Q: What are the two sequences?

A: The target is a translational machinery protein from an Anaerolineales bacterium, possibly a single domain of it: MTHSLRRIAIWIDQREAIVAVFSGDRLRKEEEIFSDIDQETHHKKWTRNHIQAHKHEHLKHFYEEVVQHFGPADEILILGPGQAKHELHHHVEHHKGLKGKVTAVENVGKMSETELVAHATTFFKLDQHVFQK

The starting minibinder, 89 residues long, is: MKGEETYVFPNYIVWVDYLLEDNGAISLDLYVDFDRDGLVDAIAWLFDQNSDGDFEVLDKYSVDPAKREAQLRTMLRAARRIMRAILAR

Backbone model:
Amino acid sequence: MTHSLRRIAIWIDQREAIVAVFSGDRLRKEEEIFSDIDQETHHKKWTRNHIQAHKHEHLKHFYEEVVQHFGPADEILILGPGQAKHELHHHVEHHKGLKGKVTAVENVGKMSETELVAHATTFFKLDQHVFQK
Amino acid sequence: MKGEETYVFPNYIVWVDYLLEDNGAISLDLYVDFDRDGLVDAIAWLFDQNSDGDFEVLDKYSVDPAKREAQLRTMLRAARRIMRAILAR
Repeated sequence: MTHSLRRIAIWIDQREAIVAVFSGDRLRKEEEIFSDIDQETHHKKWTRNHIQAHKHEHLKHFYEEVVQHFGPADEILILGPGQAKHELHHHVEHHKGLKGKVTAVENVGKMSETELVAHATTFFKLDQHVFQK
Repeated sequence: MKGEETYVFPNYIVWVDYLLEDNGAISLDLYVDFDRDGLVDAIAWLFDQNSDGDFEVLDKYSVDPAKREAQLRTMLRAARRIMRAILAR
């Protein structure tokens, strides 16, 4: 039995993440994770500084939830349209066992689950037999 | 390039957090004081993949829901002017 590498692809913005987990050449699972960042802040009239601080703390909890969903990894690809991809990368680099596992952080717009899997399959150079119907 | 800046318009104040990426993508988080009390009345968090002025609205908010759509239109016009100013540097 050869060891199968565990590779993770994540598309993320401030409101949601899509996580695809590969074991060897096979897609093992695919999950959507949602942040409910806006509700508390948007009901109150605050200063800019208070809103920024609240957003930051809420996003830290969201990034931790994302990391807990994908677990251990040999290689990680992070994708997204804005600051969340960089912030997740920073968060991952402070996790024991994940430091140094992020291969790339790419600037991309909105992706579907299917598009993420296709992109990751190409990026990781996986066998074409890895499908999700 | 990133930063935090304040833009004063005739009838409102915009605070912006921006990120301009090397590939031309720009994120603008706008926080707007429409009634000059020093507090935020509306938010628009915007992304433009190629800096062409066609913003995706990632999130929007207004303290007064009846004003939300008009305020969003104003914030999008402000965002285009702010983006052009950032790009001109």

Q: What does the site look like?

A: It is rich in basic residues. The target's K45, W46 and T47 lie in a loop, followed by helical R48, I51, Q52 and K55. It also offers R15, D38, the stretch from P81 to H86, and N107 through K110. The binder meets these with strands and loops, mixing acidic and hydrophobic side chains. All structures and binding effects here are computed, and none is measured.

Q: Is the E4N mutant predicted to bind the target worse?

A: No, about equally. On the binder's first strand, E4 forms a salt bridge with the target's R48, which asparagine only grazes. The bridge seems dispensable, perhaps because the binder's D17 also pairs with that arginine. The parent sequence, meaning the best design so far, stays the same.

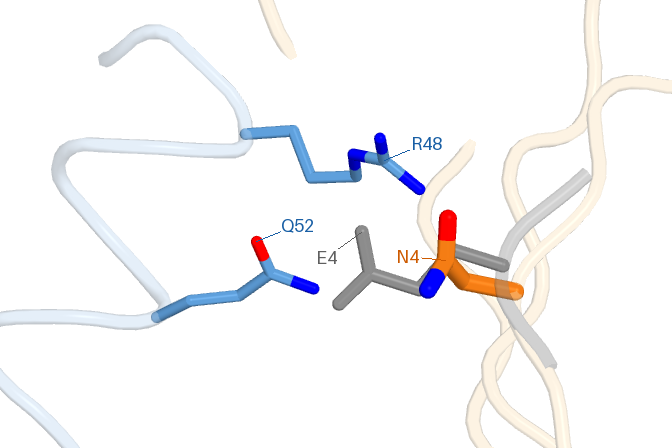
E4N is shown with target R48 and Q52, with the old side chain gray, the new one orange and target residues blue. Throughout, dashed lines are the polar contacts of just the one model drawn; the description keeps to bonds found in a majority of the models.

Q: Suppose Y31F were present. Would the model make this a poorer binder?

A: No, about as good as before. Either ring on the binder's third strand rests against the target's R48, I51 and Q52, so the hydroxyl appears to add little here. Y31 stays.

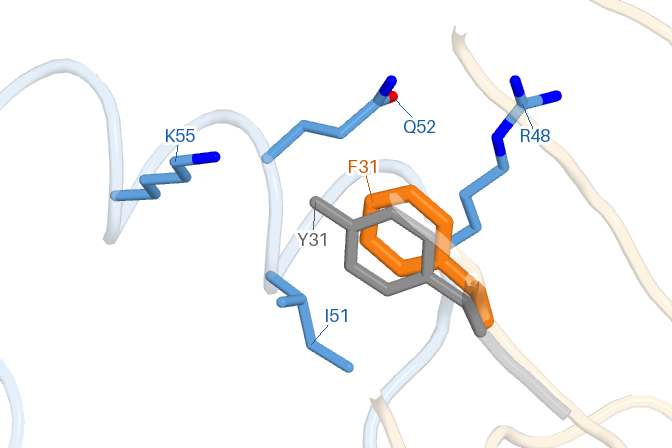
Y31F is shown with target R48, I51, Q52 and K55.

Q: Judge the E21T mutant: does predicted binding drop?

A: Yes, it drops. From the second strand, the binder's E21 makes a salt bridge with the target's K85 and lies against N107. Threonine, shorter and uncharged, holds no lasting contact. Both reach and negative charge probably matter, and E21 is kept.

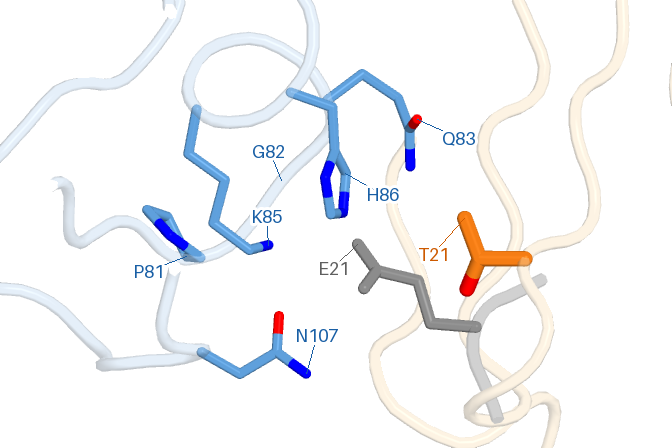
E21T is shown with target P81, G82, Q83, K85, H86 and N107.

Q: Does W45D+E56Q render the binder less effective in the prediction?

A: No, more effective, and both edits enter the parent sequence. On the fourth strand, the binder's W45 leans on the target's K55, whereas aspartate only brushes K55 and Q14. On the fifth, E56 has no stable contact, but glutamine sits against the target's K110 and hydrogen-bonds to its backbone.

Nearby, the target's K55 trades a salt bridge with binder D29 for a hydrogen bond with binder Y31, and binder F47 gains contact with target G109. The backbone bond is a plausible help, but the two edits cannot be credited separately.

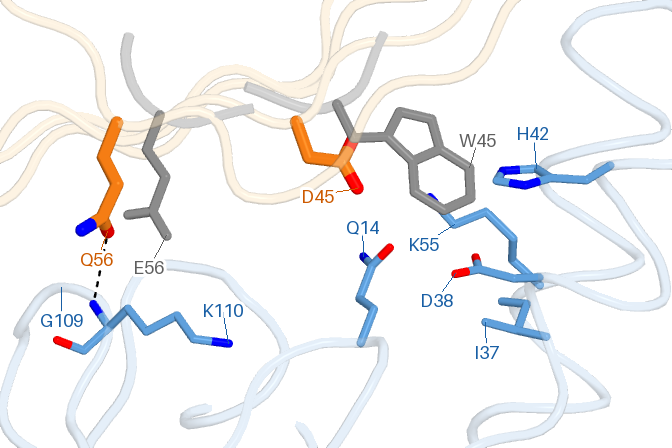
W45D+E56Q is shown with target Q14, I37, D38, H42, K55, G109 and K110.

Q: Predicted verdict on V63I?

A: Neutral. In a binder loop, V63 touches the target's K45, and the larger isoleucine reaches H43 and K44 as well. Wider contact with these polar residues brings no evident gain, so valine remains.

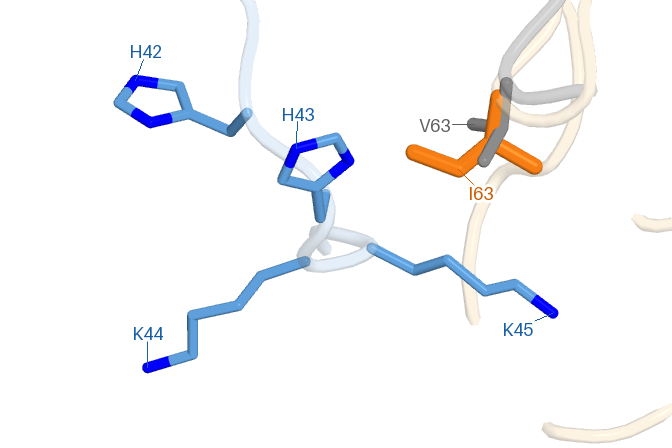
V63I is shown with target H42, H43, K44 and K45.

Q: Is the L58F mutant expected to bind worse?

A: No, about equally. On the fifth strand, the binder's L58 rests on the target's P81 and makes a backbone hydrogen bond to R15. Phenylalanine lacks that bond but spreads over W11, P81, G109 and K110. Binder E21 and Y61 also gain hydrogen bonds, to target N107 and the T41 backbone respectively. Gains and losses may cancel, and the edit is not adopted.

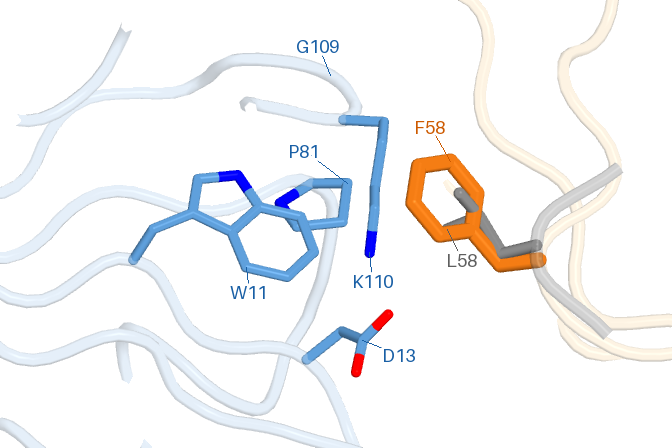
L58F is shown with target W11, D13, P81, G109 and K110.

Q: Suppose D35R+F47L were present. Would predicted binding be poorer?

A: Yes, far poorer, so neither edit is kept. The binder's loop residue D35 pairs with the target's K45, and arginine puts a positive charge beside that lysine instead. On the fourth strand, binder F47 covers the target's P81, V108 and G109, while leucine reaches only P81. The target's K55 also switches from binder Y31 back to D29. Repulsion and lost packing could both contribute, and this mutant does not separate them.

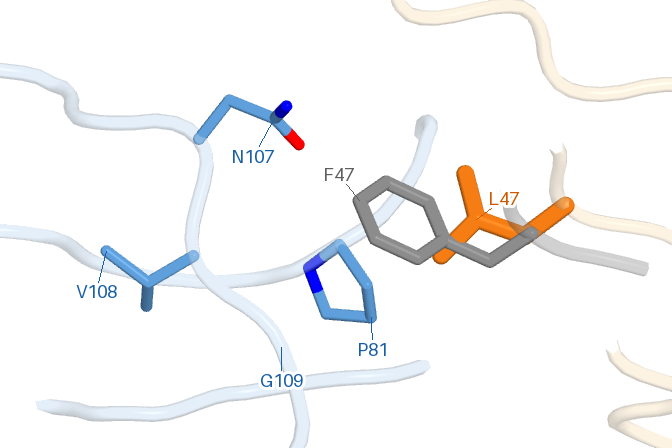
F47L is shown with target P81, N107, V108 and G109.

Q: Judge the F47Y mutant: does modelled binding drop?

A: No, it holds steady. Tyrosine keeps the ring's contacts with the target's P81, V108 and G109 and adds a hydrogen bond to N107, while binder E21 loses one to target H86. Preserving the aromatic ring seems to be enough. The parent sequence retains F47.

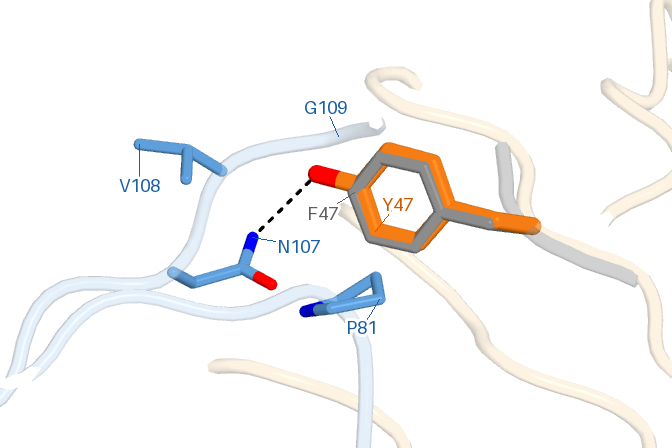
F47Y is shown with target P81, N107, V108 and G109.

Q: Does A25L render the binder less effective, as modelled?

A: Yes, less effective, and alanine stays. On the third strand, the binder's A25 scarcely reaches the target's N107. Leucine settles against it, and binder E21 and Y61 gain hydrogen bonds to the target. These added contacts do not explain the decline, though a bulky hydrophobic group may be a poor neighbor for asparagine.

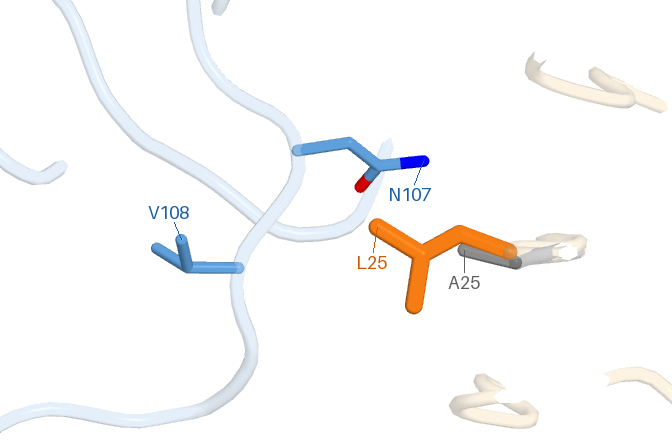
A25L is shown with target N107 and V108.

Q: Predicted verdict on S27D?

A: Neutral. Further along that strand, the binder's S27 skims the target's P81 and G82, and aspartate fits more closely against them. Neither offers a positive charge to pair with, which may be why nothing is gained. Serine remains.

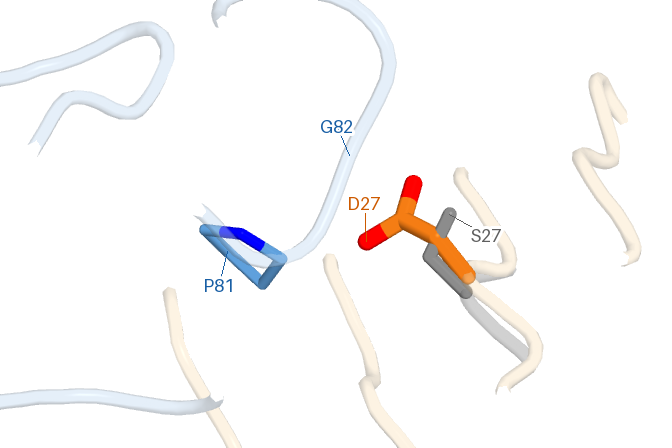
S27D is shown with target P81 and G82.

Q: Is the E21R+G38F mutant predicted to bind worse?

A: Yes, much worse. Its placement on the target is too uncertain for new contacts to be described. In the parent sequence, E21 pairs with the target's K85, hydrogen-bonds to H86 and touches N107, while the binder's loop residue G38 lies just within reach of target T47. Reversing the charge beside K85 could hurt, as could replacing a flexible glycine with a large ring. The blame cannot be divided, and both edits are dropped.

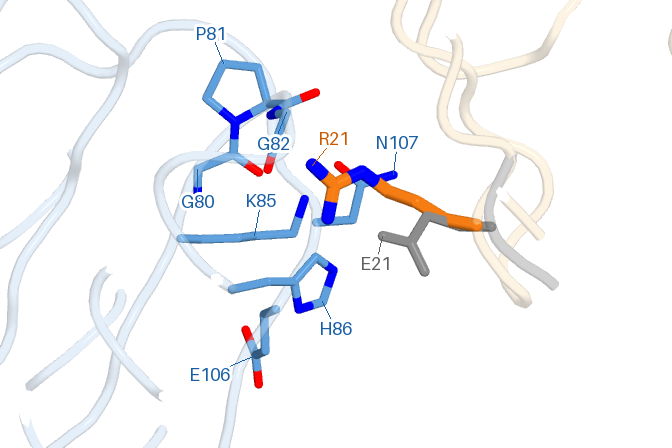
E21R, laid onto the parent sequence's pose, is shown with target G80, P81, G82, K85, H86, E106 and N107.

Q: Suppose L19K were present. Would this be a poorer binder in the model?

A: Yes, a far poorer one. On the second strand, the binder's L19 nestles against the target's G82, Q83 and H86. Lysine keeps the latter two but loses G82, and binder Y31 gives up its hydrogen bond to target K55 while gaining contact with Q52. A positive charge probably sits badly in this close packing, near the target's K85. Leucine stays.

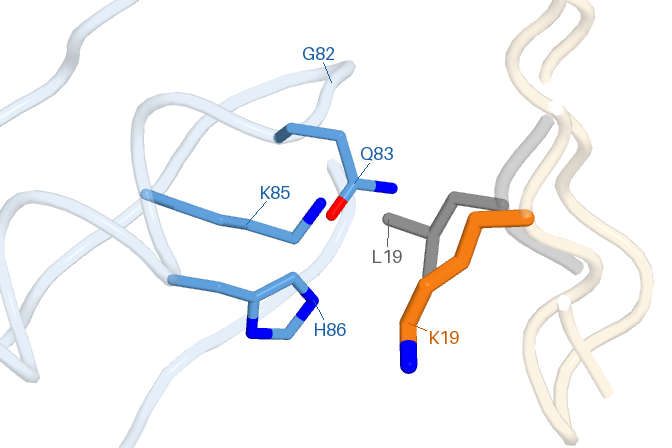
L19K is shown with target G82, Q83, K85 and H86.

Q: Judge the D35F mutant: does computed binding drop?

A: No, it holds steady. The binder's salt bridge to the target's K45 gives way to a glancing contact from the ring. Binder D37 and D41 also pair with that lysine in the starting design, so one partner may be expendable. The parent sequence keeps D35.

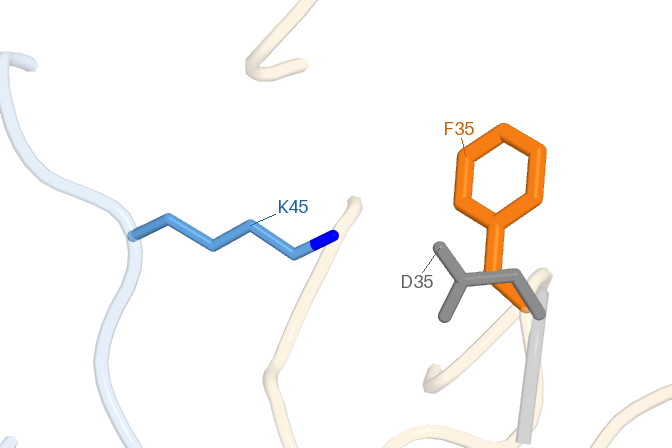
D35F is shown with target K45.

Q: Does L19G render the binder less effective in the prediction?

A: Yes, less effective, and it is not kept. With no side chain, the binder loses its packing on the target's G82 and H86 and hardly meets Q83. Glycine may also loosen the strand. The decline is smaller than with lysine, suggesting that hydrophobic bulk helps here and that a positive charge costs more than a gap.

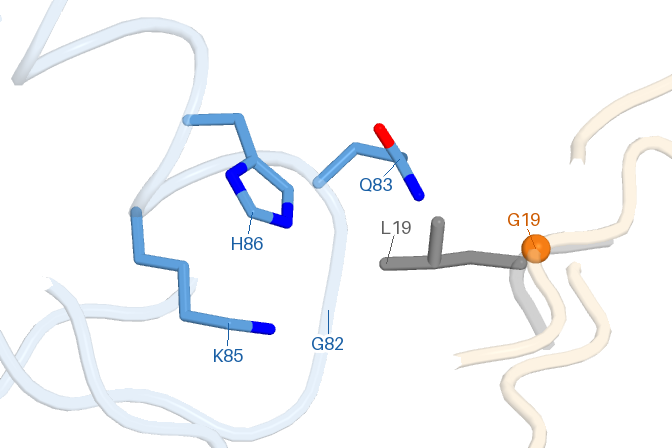
L19G is shown with target G82, Q83, K85 and H86.

Q: Predicted verdict on D59F?

A: Beneficial, and it joins the parent sequence. On the fifth strand, the binder's D59 lies against the target's R15, although the salt bridge seen in the starting design is gone by now. It also sits close to the target's D38, a like charge. Phenylalanine rests against both residues, so the gain likely comes from removing repulsion while adding a broad packing surface.

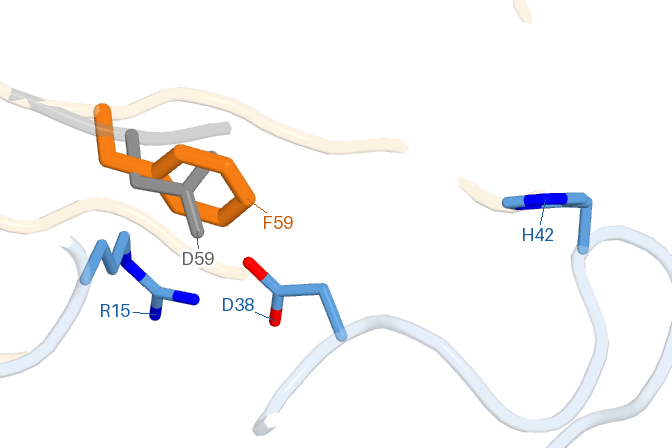
D59F is shown with target R15, D38 and H42.

Q: Is the mutant with F47L alone expected to bind worse?

A: Yes, worse, so F47 stays. Leucine again holds the target's P81 but misses V108 and G109. The binder's Q49 and Q56 lose their hydrogen bonds to the target backbone at N107 and K110, and its D29 loses one to Q14. New salt bridges from binder D29 and D45 to target K55, and packing of binder I43 on target I51, do not compensate. The ring may steady the binder along this whole stretch.

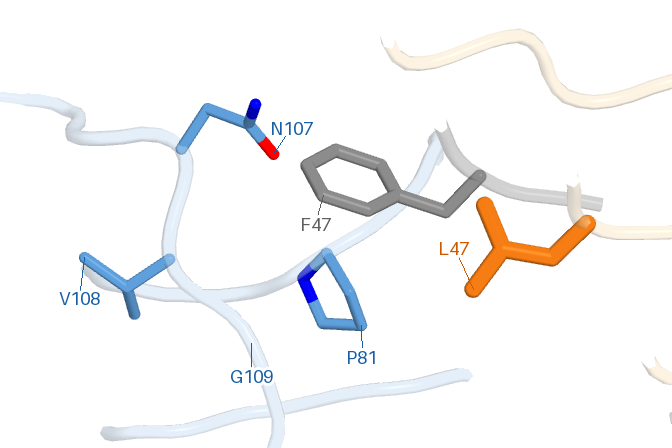
F47L is shown with target P81, N107, V108 and G109.

Q: Suppose F47V+Q49N were present. Would predicted binding be poorer?

A: Yes, poorer, and neither edit is carried forward. Valine, like leucine, touches only the target's P81. In the adjoining binder loop, Q49 bonds to the backbone of target N107, and the shorter asparagine still bonds to that residue. Among other shifts, binder N23 loses its bond to N107 and binder L19 slips off target G82. The result fits a preference for an aromatic at binder position 47, but Q49N may share responsibility.

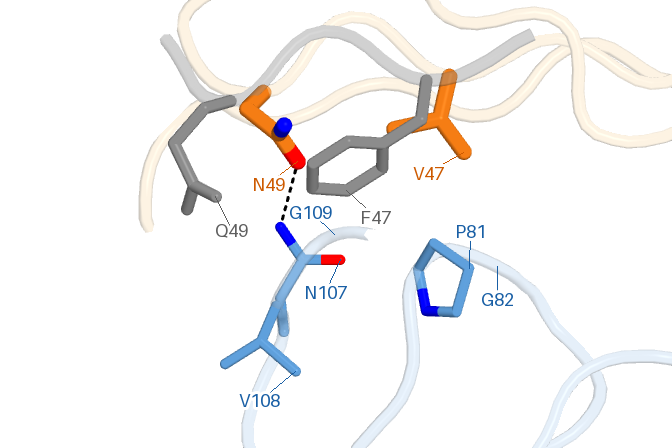
F47V+Q49N is shown with target P81, G82, N107, V108 and G109.

Q: Judge the D37E+Q56H mutant: does modelled binding drop?

A: Yes, it drops steeply, and no reliable bound arrangement emerges. In the parent sequence, the binder's loop residue D37 pairs with the target's K45, and Q56 bonds to the backbone of target K110. Glutamate keeps the charge but lengthens the side chain, while histidine replaces a flexible amide with a ring. Either might upset the fit, but the cause is unresolved. Both edits are discarded.

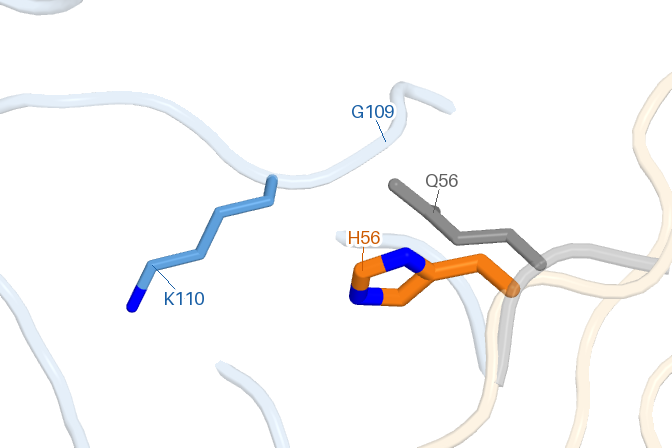
Q56H is shown with target G109 and K110.

Q: Does N23D render the binder less effective, as computed?

A: No, more effective, and it enters the parent sequence. The binder's loop residue N23 hydrogen-bonds to the target's N107. Aspartate keeps a hydrogen bond there and also packs against the residue. Its carboxylate may be a better acceptor for the target's amide, and a negative charge may suit this generally basic site.

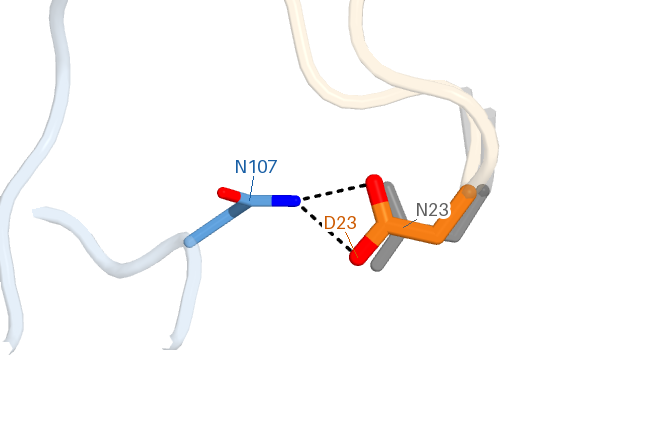
N23D is shown with target N107.

Q: Which design comes out best overall?

A: The one carrying N23D+W45D+E56Q+D59F, which has a confidently modelled interface and is predicted to bind far better than the start: MKGEETYVFPNYIVWVDYLLEDDGAISLDLYVDFDRDGLVDAIADLFDQNSDGDFQVLFKYSVDPAKREAQLRTMLRAARRIMRAILAR

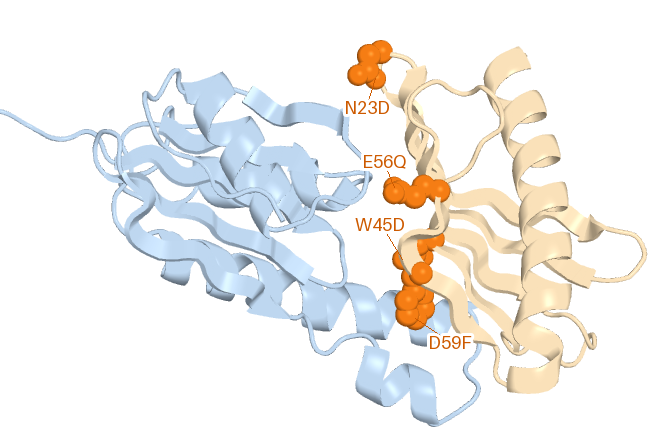
The final complex is shown with the target pale blue, the binder pale orange and side chains that differ from the start as orange spheres.

Q: What does this target want from a binder?

A: The predictions favor hydrophobic packing supported by well-placed acids. Binder position 47 wants an aromatic ring, phenylalanine or tyrosine, across the target's P81, V108 and G109. Position 19 does best with leucine against target G82 and Q83, and position 59 prefers phenylalanine to aspartate beside target R15 and D38.

Among polar positions, the models favor binder E21 facing target K85 and H86, and D23 facing N107. Binder D45 and Q56 are favored as a pair: in the final model, D45 meets target Q14 and R15, and Q56 bonds to the K110 backbone. The binder's W15, D17, Y31, L39 and V40 also line the target's surface from K45 to K55, though of these only Y31 is varied, and it tolerates phenylalanine.

The predictions argue against lysine or glycine at binder position 19, threonine at 21, leucine at 25 and smaller aliphatic side chains at 47. Arginine facing the target's K45 or K85 is suspect, though it appears only alongside other edits. Extra contact alone, as at binder positions 27, 58 and 63, brings no predicted gain.